Side-chain changes in a nanobody directed at a 2'-5' RNA ligase superfamily protein

The target is a 2'-5' RNA ligase superfamily-domain-containing protein from leotiomyceta.

Target sequence: MTTSNSHQSSSAPYTADKYARRADHHTPNTAQEEEDSYILALHTDPEHHKRVTALRTQYFPPKLNKLSAHIALFRALPGSHLATIEADISAAAEKQQSFPIATGKAYLLGHGVAIDANIPPARGIYNGLKEKWEDFLSKQDKSFKAHYTIQNKVEDGVPQRTLEELQKNFEGSQGQVDGLSLYRYDRGHWRHMRDFMFPR

Starting nanobody (VHH), numbered sequentially along the chain: ELQLVESGGGLVQAGGSLTVSCAASGRTFSRFELGWSRQAPGKERELVAVISVGGETYYADTVKGRFTISRDNAKNTLYLQMNSLKPEDTAMYYCAAWDPLFEGLSYWGQGTQVTVSG

The two are predicted to dock like this:
Amino acid sequence: MTTSNSHQSSSAPYTADKYARRADHHTPNTAQEEEDSYILALHTDPEHHKRVTALRTQYFPPKLNKLSAHIALFRALPGSHLATIEADISAAAEKQQSFPIATGKAYLLGHGVAIDANIPPARGIYNGLKEKWEDFLSKQDKSFKAHYTIQNKVEDGVPQRTLEELQKNFEGSQGQVDGLSLYRYDRGHWRHMRDFMFPR
Amino acid sequence: ELQLVESGGGLVQAGGSLTVSCAASGRTFSRFELGWSRQAPGKERELVAVISVGGETYYADTVKGRFTISRDNAKNTLYLQMNSLKPEDTAMYYCAAWDPLFEGLSYWGQGTQVTVSG
Repeated sequence: MTTSNSHQSSSAPYTADKYARRADHHTPNTAQEEEDSYILALHTDPEHHKRVTALRTQYFPPKLNKLSAHIALFRALPGSHLATIEADISAAAEKQQSFPIATGKAYLLGHGVAIDANIPPARGIYNGLKEKWEDFLSKQDKSFKAHYTIQNKVEDGVPQRTLEELQKNFEGSQGQVDGLSLYRYDRGHWRHMRDFMFPR
Repeated sequence: ELQLVESGGGLVQAGGSLTVSCAASGRTFSRFELGWSRQAPGKERELVAVISVGGETYYADTVKGRFTISRDNAKNTLYLQMNSLKPEDTAMYYCAAWDPLFEGLSYWGQGTQVTVSG
């Protein structure tokens, strides 16, 4: 995915970067100009999932909230590599046992609030897949910080008030990560494709 | 990266109409949720309208029925048609874009002033 417009509103100091591919940070590094995007997220036990989703329902503007709570490992996987991606996810899932998850601290993220997740084994899963996929990953997918986004698209001041409320009142949630879930991005919606459950 | 520039603001009498526009740079315009916020003097910025990638629209209660958001992906342009304008609609109007895949990633323009007299 590229743009040919080298004299956009950018200043002269940044024009040196226009000789590289003009892909934004969230576009996969493939030969395709347009392709389906896929998301890989953690699958957690239903009770933990329900508790964190309730936070998102509470704090995300209702008219704009299209998703349950989620922790994404990769957000923009290219459809042109889907068969390889599915095989690699399946292999990674077959080697992993379920592991505990606990929510951590809330913090400001963009124009909203996120909650950290304490899941060290997820870093291992992410690193293993990133090593295999490095050449086609988007720039944004080359970093990972496990978190739940519970609020976005709110007015100034709202995130700070939400953060203070969570720090005072939210006692946390604990559960199990028991698999990986693959979704296709479809114009604002996540279409569930497949679960890759960990053996017990 | 994505750059947004608003235009079309100006002075208009109460009851009148005005369209503001937001021109965007980049081939990825169609991937973003887009919206308009406004900030009146002495007030916090208020989200006014949002249009999703698929064209679904959302409006603040204060403008619903009077304002219409639309997008033209071929022209990389976002619009806000404002009808039945009131003095309380006076504000700096800002264009915004949010990445639906990478929550927390957003872009904003510098704004265009709309002043409603009367």

The structures and binding outcomes described here are all computed predictions, not measurements.

The first mutant carries Asp99Lys in CDR3, and computed binding falls sharply relative to the starting design. The binder's Asp99 forms a hydrogen bond with target His26, whereas the lysine version cannot be placed reliably on the target. The reversal of charge is a plausible cause. The starting design remains the template, the best design so far and the one on which the next mutant is built.

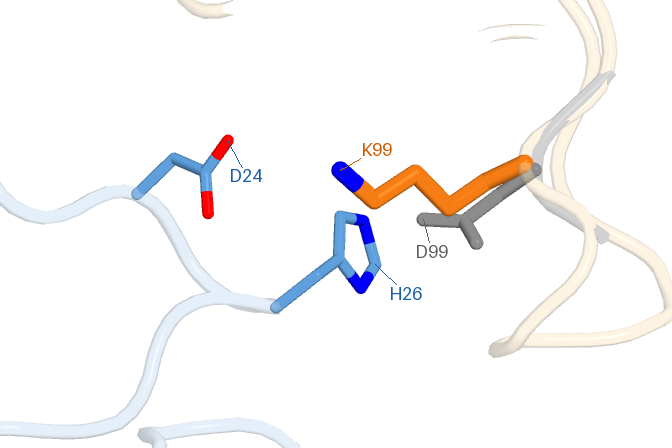
Asp99Lys beside target Asp24 and His26, with the old side chain in gray, the new one in orange and target residues in blue. In every panel, a dashed line is a polar contact in that particular model; the text counts only contacts that most of the models share.

Gly26Lys, in CDR1, leaves computed binding essentially unchanged. The glycine has no stable contact with the target, and the lysine only grazes target Ala23, which suggests a peripheral position. The change is not kept.

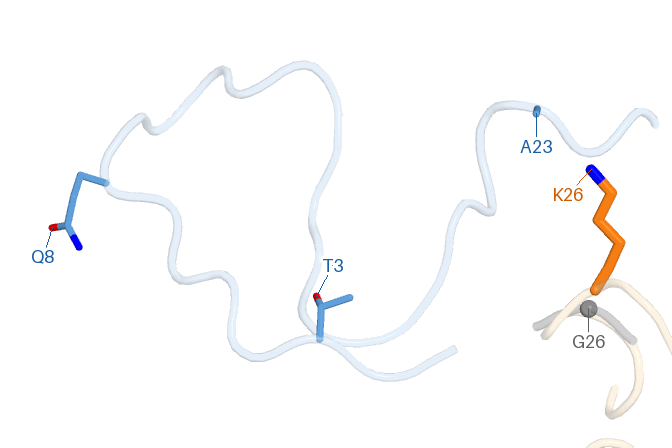
Gly26Lys with target Thr3, Gln8 and Ala23.

The Glu33Asp/Phe102Arg mutant is predicted to bind far more weakly and is discarded. In the template, Glu33 of CDR1 forms salt bridges with target Lys66 and Lys153, while Phe102 of CDR3 rests against target His26, Arg75, Ala76, Gln140 and Asp141. The mutant has no dependable binding mode. A shorter acid may fail to reach the lysines, and arginine may be repelled by target Arg75, but the two effects cannot be separated.

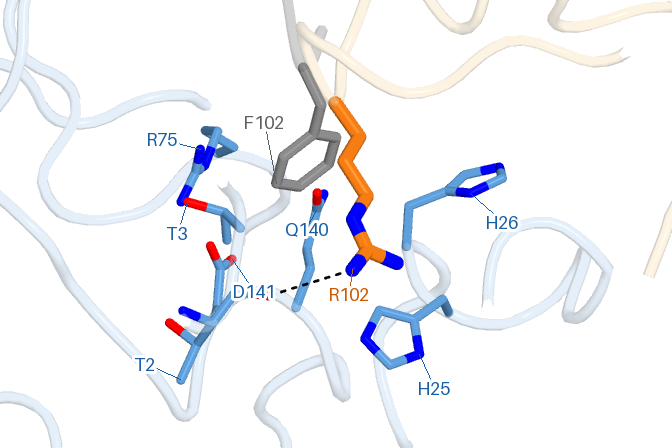
Phe102Arg with target His26, Arg75, Gln140 and Asp141.

With Tyr58Asp/Leu101Val, the modelled interface deteriorates, so the template stands. Tyr58 of CDR2 lies against target Lys63 and Leu64; aspartate gains a salt bridge to the former but loses the latter. In CDR3, Leu101 touches target Ile39 and Tyr185, and the shorter valine exchanges Ile39 for Arg75. The hydrogen bond from binder Asp99 to target His26 also disappears. Lost hydrophobic contact at either site may outweigh the new charge pair.

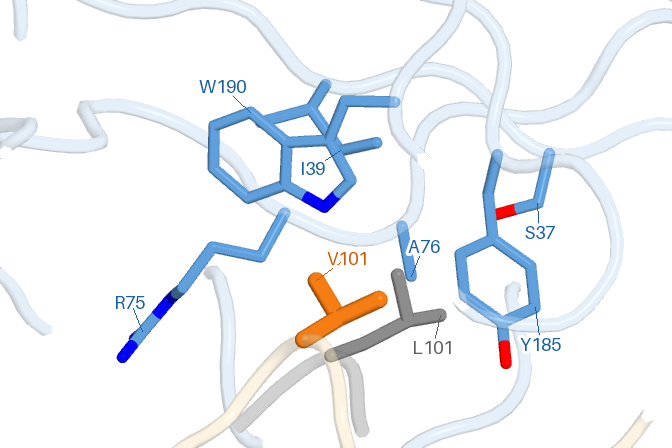
Leu101Val with target Ile39, Arg75 and Tyr185.

Phe102Tyr makes computed binding go up, and this mutant becomes the template. The ring stays against target Arg75 and Gln140, although it no longer presses on His26, Ala76 or Asp141. A hydroxyl group may suit these polar surroundings, but the contacts alone do not explain the gain.

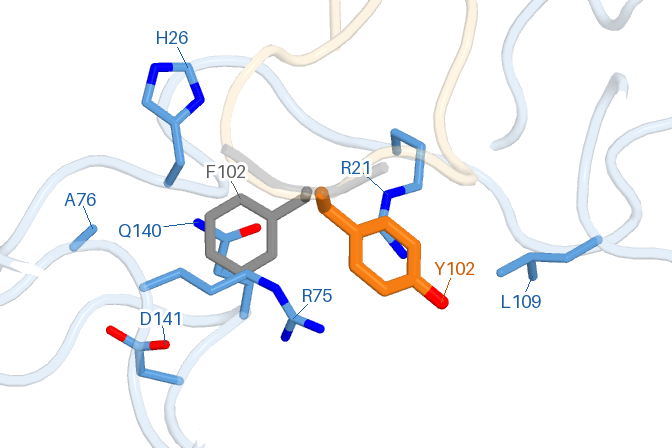
Phe102Tyr among target His26, Arg75, Ala76, Gln140 and Asp141.

Asp99Tyr is predicted to bind about as tightly as the new template and is not adopted. Here the aspartate only brushes target His26, whereas tyrosine lies against it and hydrogen-bonds to its backbone, while binder Arg31 loses its own contact with that histidine. Position 99 apparently needs neither an acid nor a small residue, which points to positive charge as the earlier difficulty with lysine.

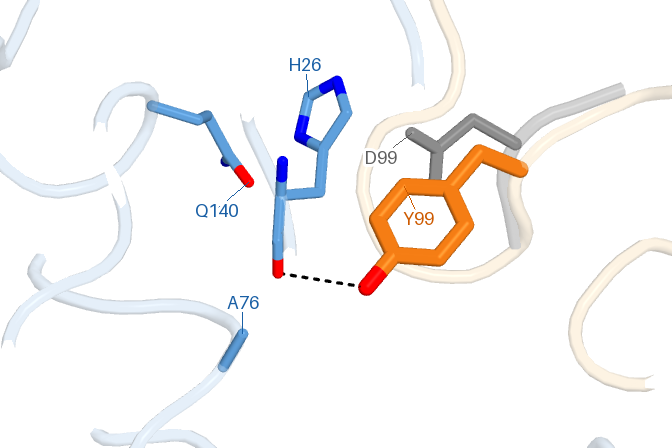
Asp99Tyr with target His26, Ala76 and Gln140.

Ser106Glu, further along CDR3, improves the modelled interface and is carried forward. Serine scarcely reaches target His111. Glutamate fits against target Gly110 and His111 and accepts hydrogen bonds from the histidine, including its backbone. The nanobody shifts on the target, and its Arg31 no longer rests on target His26. The longer side chain probably brings a good hydrogen-bond acceptor within reach of the His111 loop.

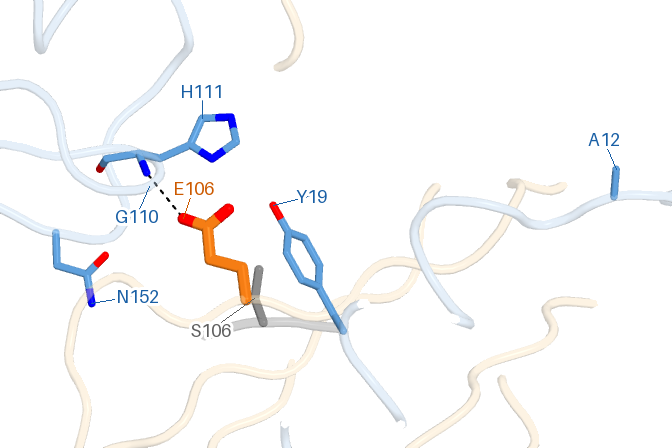
Ser106Glu with target Gly110, His111 and Asn152.

When Glu33Arg is introduced, computed binding drops steeply. The template's glutamate forms a salt bridge with target Lys153, and no reliable arrangement of the complex emerges with arginine. Replacing an attractive pair with two positive charges is the likely reason, and Glu33 is retained.

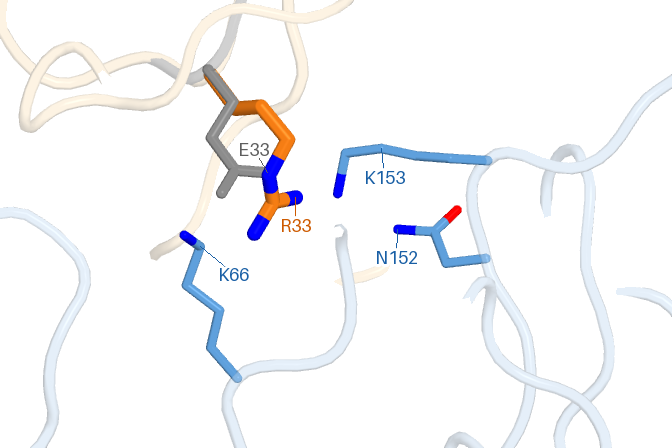
Glu33Arg, laid onto the template's pose, with target Lys66, Asn152 and Lys153.

For Trp98Glu/Glu106Gln, both in CDR3, the modelled interface deteriorates greatly. Trp98 lies against target Lys153, and glutamate trades this for a hydrogen bond to target Asn152. Gln106 still bonds to target His111 but loses the backbone bond and the Gly110 contact. As the binder moves, its Glu103 parts from target Arg56 and Phe60, and its Pro100 from Tyr185; new hydrogen bonds to target His26 and Thr149 do not appear to compensate. Either change could be responsible, and neither is kept.

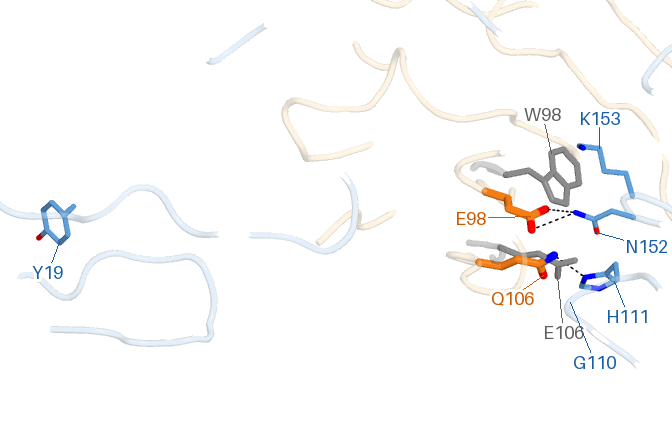
Trp98Glu/Glu106Gln with target Gly110, His111, Asn152 and Lys153.

The CDR1 mutant Arg31Lys/Phe32Tyr is predicted to bind more tightly and becomes the template. Lys31 preserves the hydrogen bond to target Thr27 and adds contact with His26, while Tyr32 keeps target His26 but leaves Ala23. The binder settles differently, bringing its Val50 against target Lys153 and its Tyr102 against His147, and its Glu103 gains a backbone hydrogen bond to target Thr149. Tyr102 gives up a hydrogen bond it had made to target Asp141. The benefit may lie in this wider adjustment and cannot be assigned to one change.

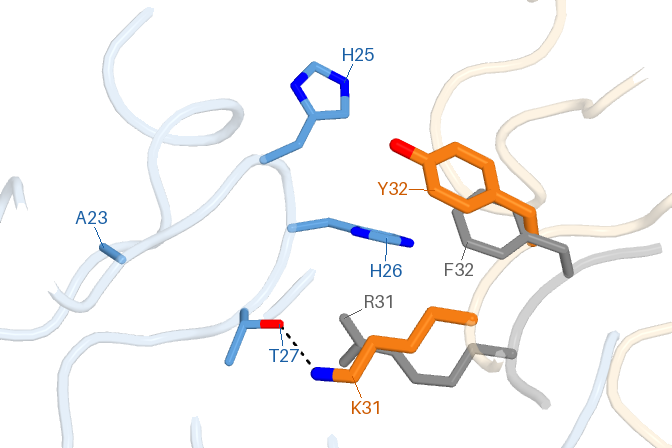
Arg31Lys/Phe32Tyr with target Ala23, His25, His26 and Thr27.

Computed binding goes down by a large margin with Asp99Lys/Leu101Ile, which is set aside. Lys99 still touches target His26 but lacks the aspartate's hydrogen bond to Gln140. Ile101 holds on to target Arg75 and Tyr185 yet, like valine, misses Ile39. Binder Lys31 and Tyr32 also lose target His26, and binder Val50 loses Lys153. Since Asp99Lys was damaging alone in the starting design, the isoleucine's share is uncertain.

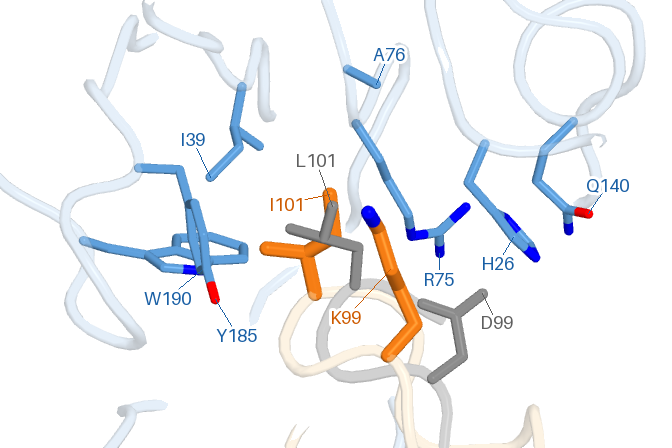
Asp99Lys/Leu101Ile with target His26, Ile39, Arg75, Gln140 and Tyr185.

Gly104Arg, in CDR3, is predicted to bind much more weakly, and glycine stays. It sits at the edge of contact with target Leu109, Gly110 and Asn152, whereas arginine leans on Leu109. The neighbouring binder Glu103 switches its salt bridge from target Arg56 to Arg75 and gains hydrogen bonds to His147 and Thr149, while binder Val50 and Tyr102 lose target Lys153 and His147, respectively. A bulky, charged residue here seems to disturb the seating of the loop despite the added contacts.

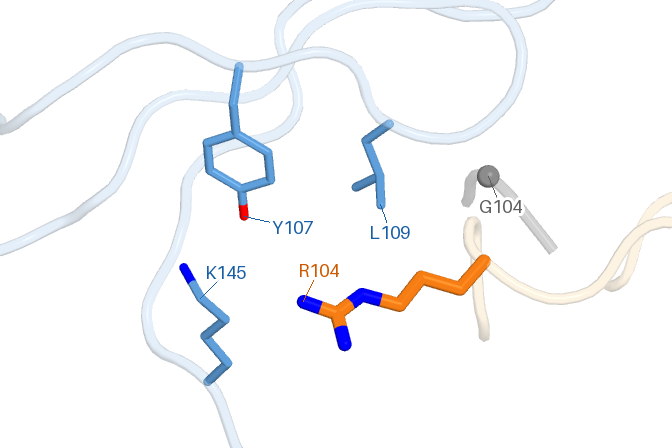
Gly104Arg, with the template laid onto the mutant's pose, near target Tyr107, Leu109 and Lys145.

Arg27Asn/Tyr102Gln makes no appreciable difference to computed binding, and the template is unchanged. In CDR1, Arg27 only skims target Arg22 and Asp24, while asparagine sits against Asp24. Gln102 keeps target Arg75 but not Gln140 or His147, and binder Glu103 loses its backbone bond to target Thr149. Either a polar residue without a ring suffices at position 102, or the changes offset each other.

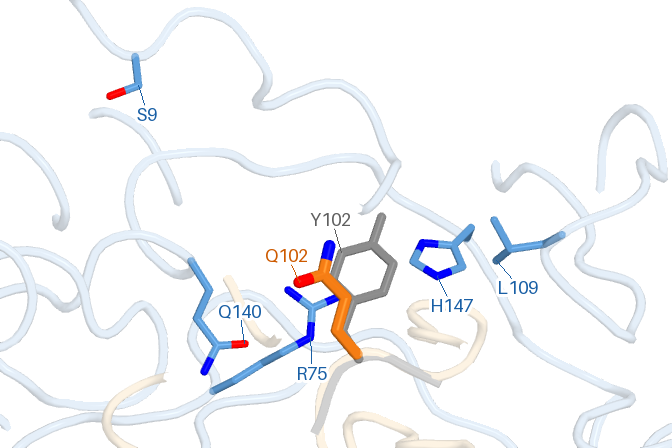
Tyr102Gln with target Arg75, Gln140 and His147.

With Glu106Asn, the modelled interface deteriorates severely, so glutamate is kept. The shorter, neutral asparagine hardly reaches target Gly110 and His111, and the hydrogen bonds to His111 vanish. Binder Glu103 gains a backbone bond to target Asn152, but binder Lys31, Val50 and Tyr102 lose contact with target His26, Lys153 and His147, respectively. As with serine, reach appears to matter, although charge may contribute too.

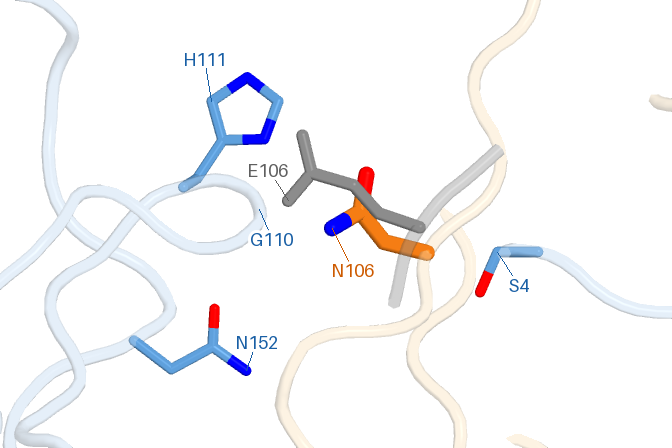
Glu106Asn with target Gly110, His111 and Asn152.

Glu56Phe/Pro100Phe lowers computed binding greatly and is not carried forward. Glu56 of CDR2 forms a salt bridge with target Lys66, and its replacement finds no lasting partner. In CDR3, Phe100 lies against target Tyr185, which proline only approaches. Binder Arg27 gains a hydrogen bond to the backbone of target Arg21, but binder Lys31, Val50 and Glu103 each lose a contact. The missing salt bridge, the loss of proline's constraint on the loop, or both may be responsible.

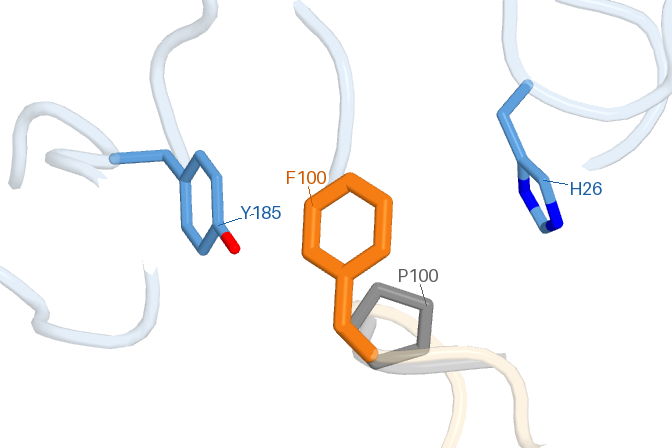
Pro100Phe with target His26 and Tyr185.

The best design overall therefore carries Arg31Lys/Phe32Tyr/Phe102Tyr/Ser106Glu. It is predicted to bind far more tightly than the starting nanobody, and its interface is modelled with confidence.

Final sequence: ELQLVESGGGLVQAGGSLTVSCAASGRTFSKYELGWSRQAPGKERELVAVISVGGETYYADTVKGRFTISRDNAKNTLYLQMNSLKPEDTAMYYCAAWDPLYEGLEYWGQGTQVTVSG

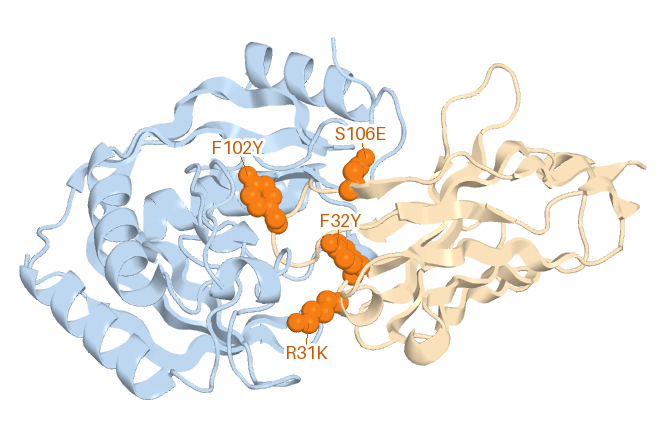
The whole final complex, with the target in pale blue, the binder in pale orange and side chains that differ from the start as orange spheres.

Against this target, the predictions favor an interface carried mainly by CDR3, with binder acids facing basic or hydrogen-bonding target residues: Glu106 at His111 and Glu103 at Arg56, supported by Glu33 at Lys153 and Glu56 at Lys66. Single changes back this most directly at positions 106 and 33. At binder position 102 they favor tyrosine over phenylalanine beside target Arg75 and Gln140, and they favor Lys31 and Tyr32 as a pair at the target's His26 loop. The preferred design also keeps large hydrophobic side chains, with Leu101 on target Ile39 and Tyr185, Trp98 on target Lys153, and Tyr58 on target Lys63 and Leu64, although these were altered only in double mutants. The predictions argue against positive charge at binder positions 33 and 99, a bulky basic residue in place of Gly104, and a short neutral side chain at 106.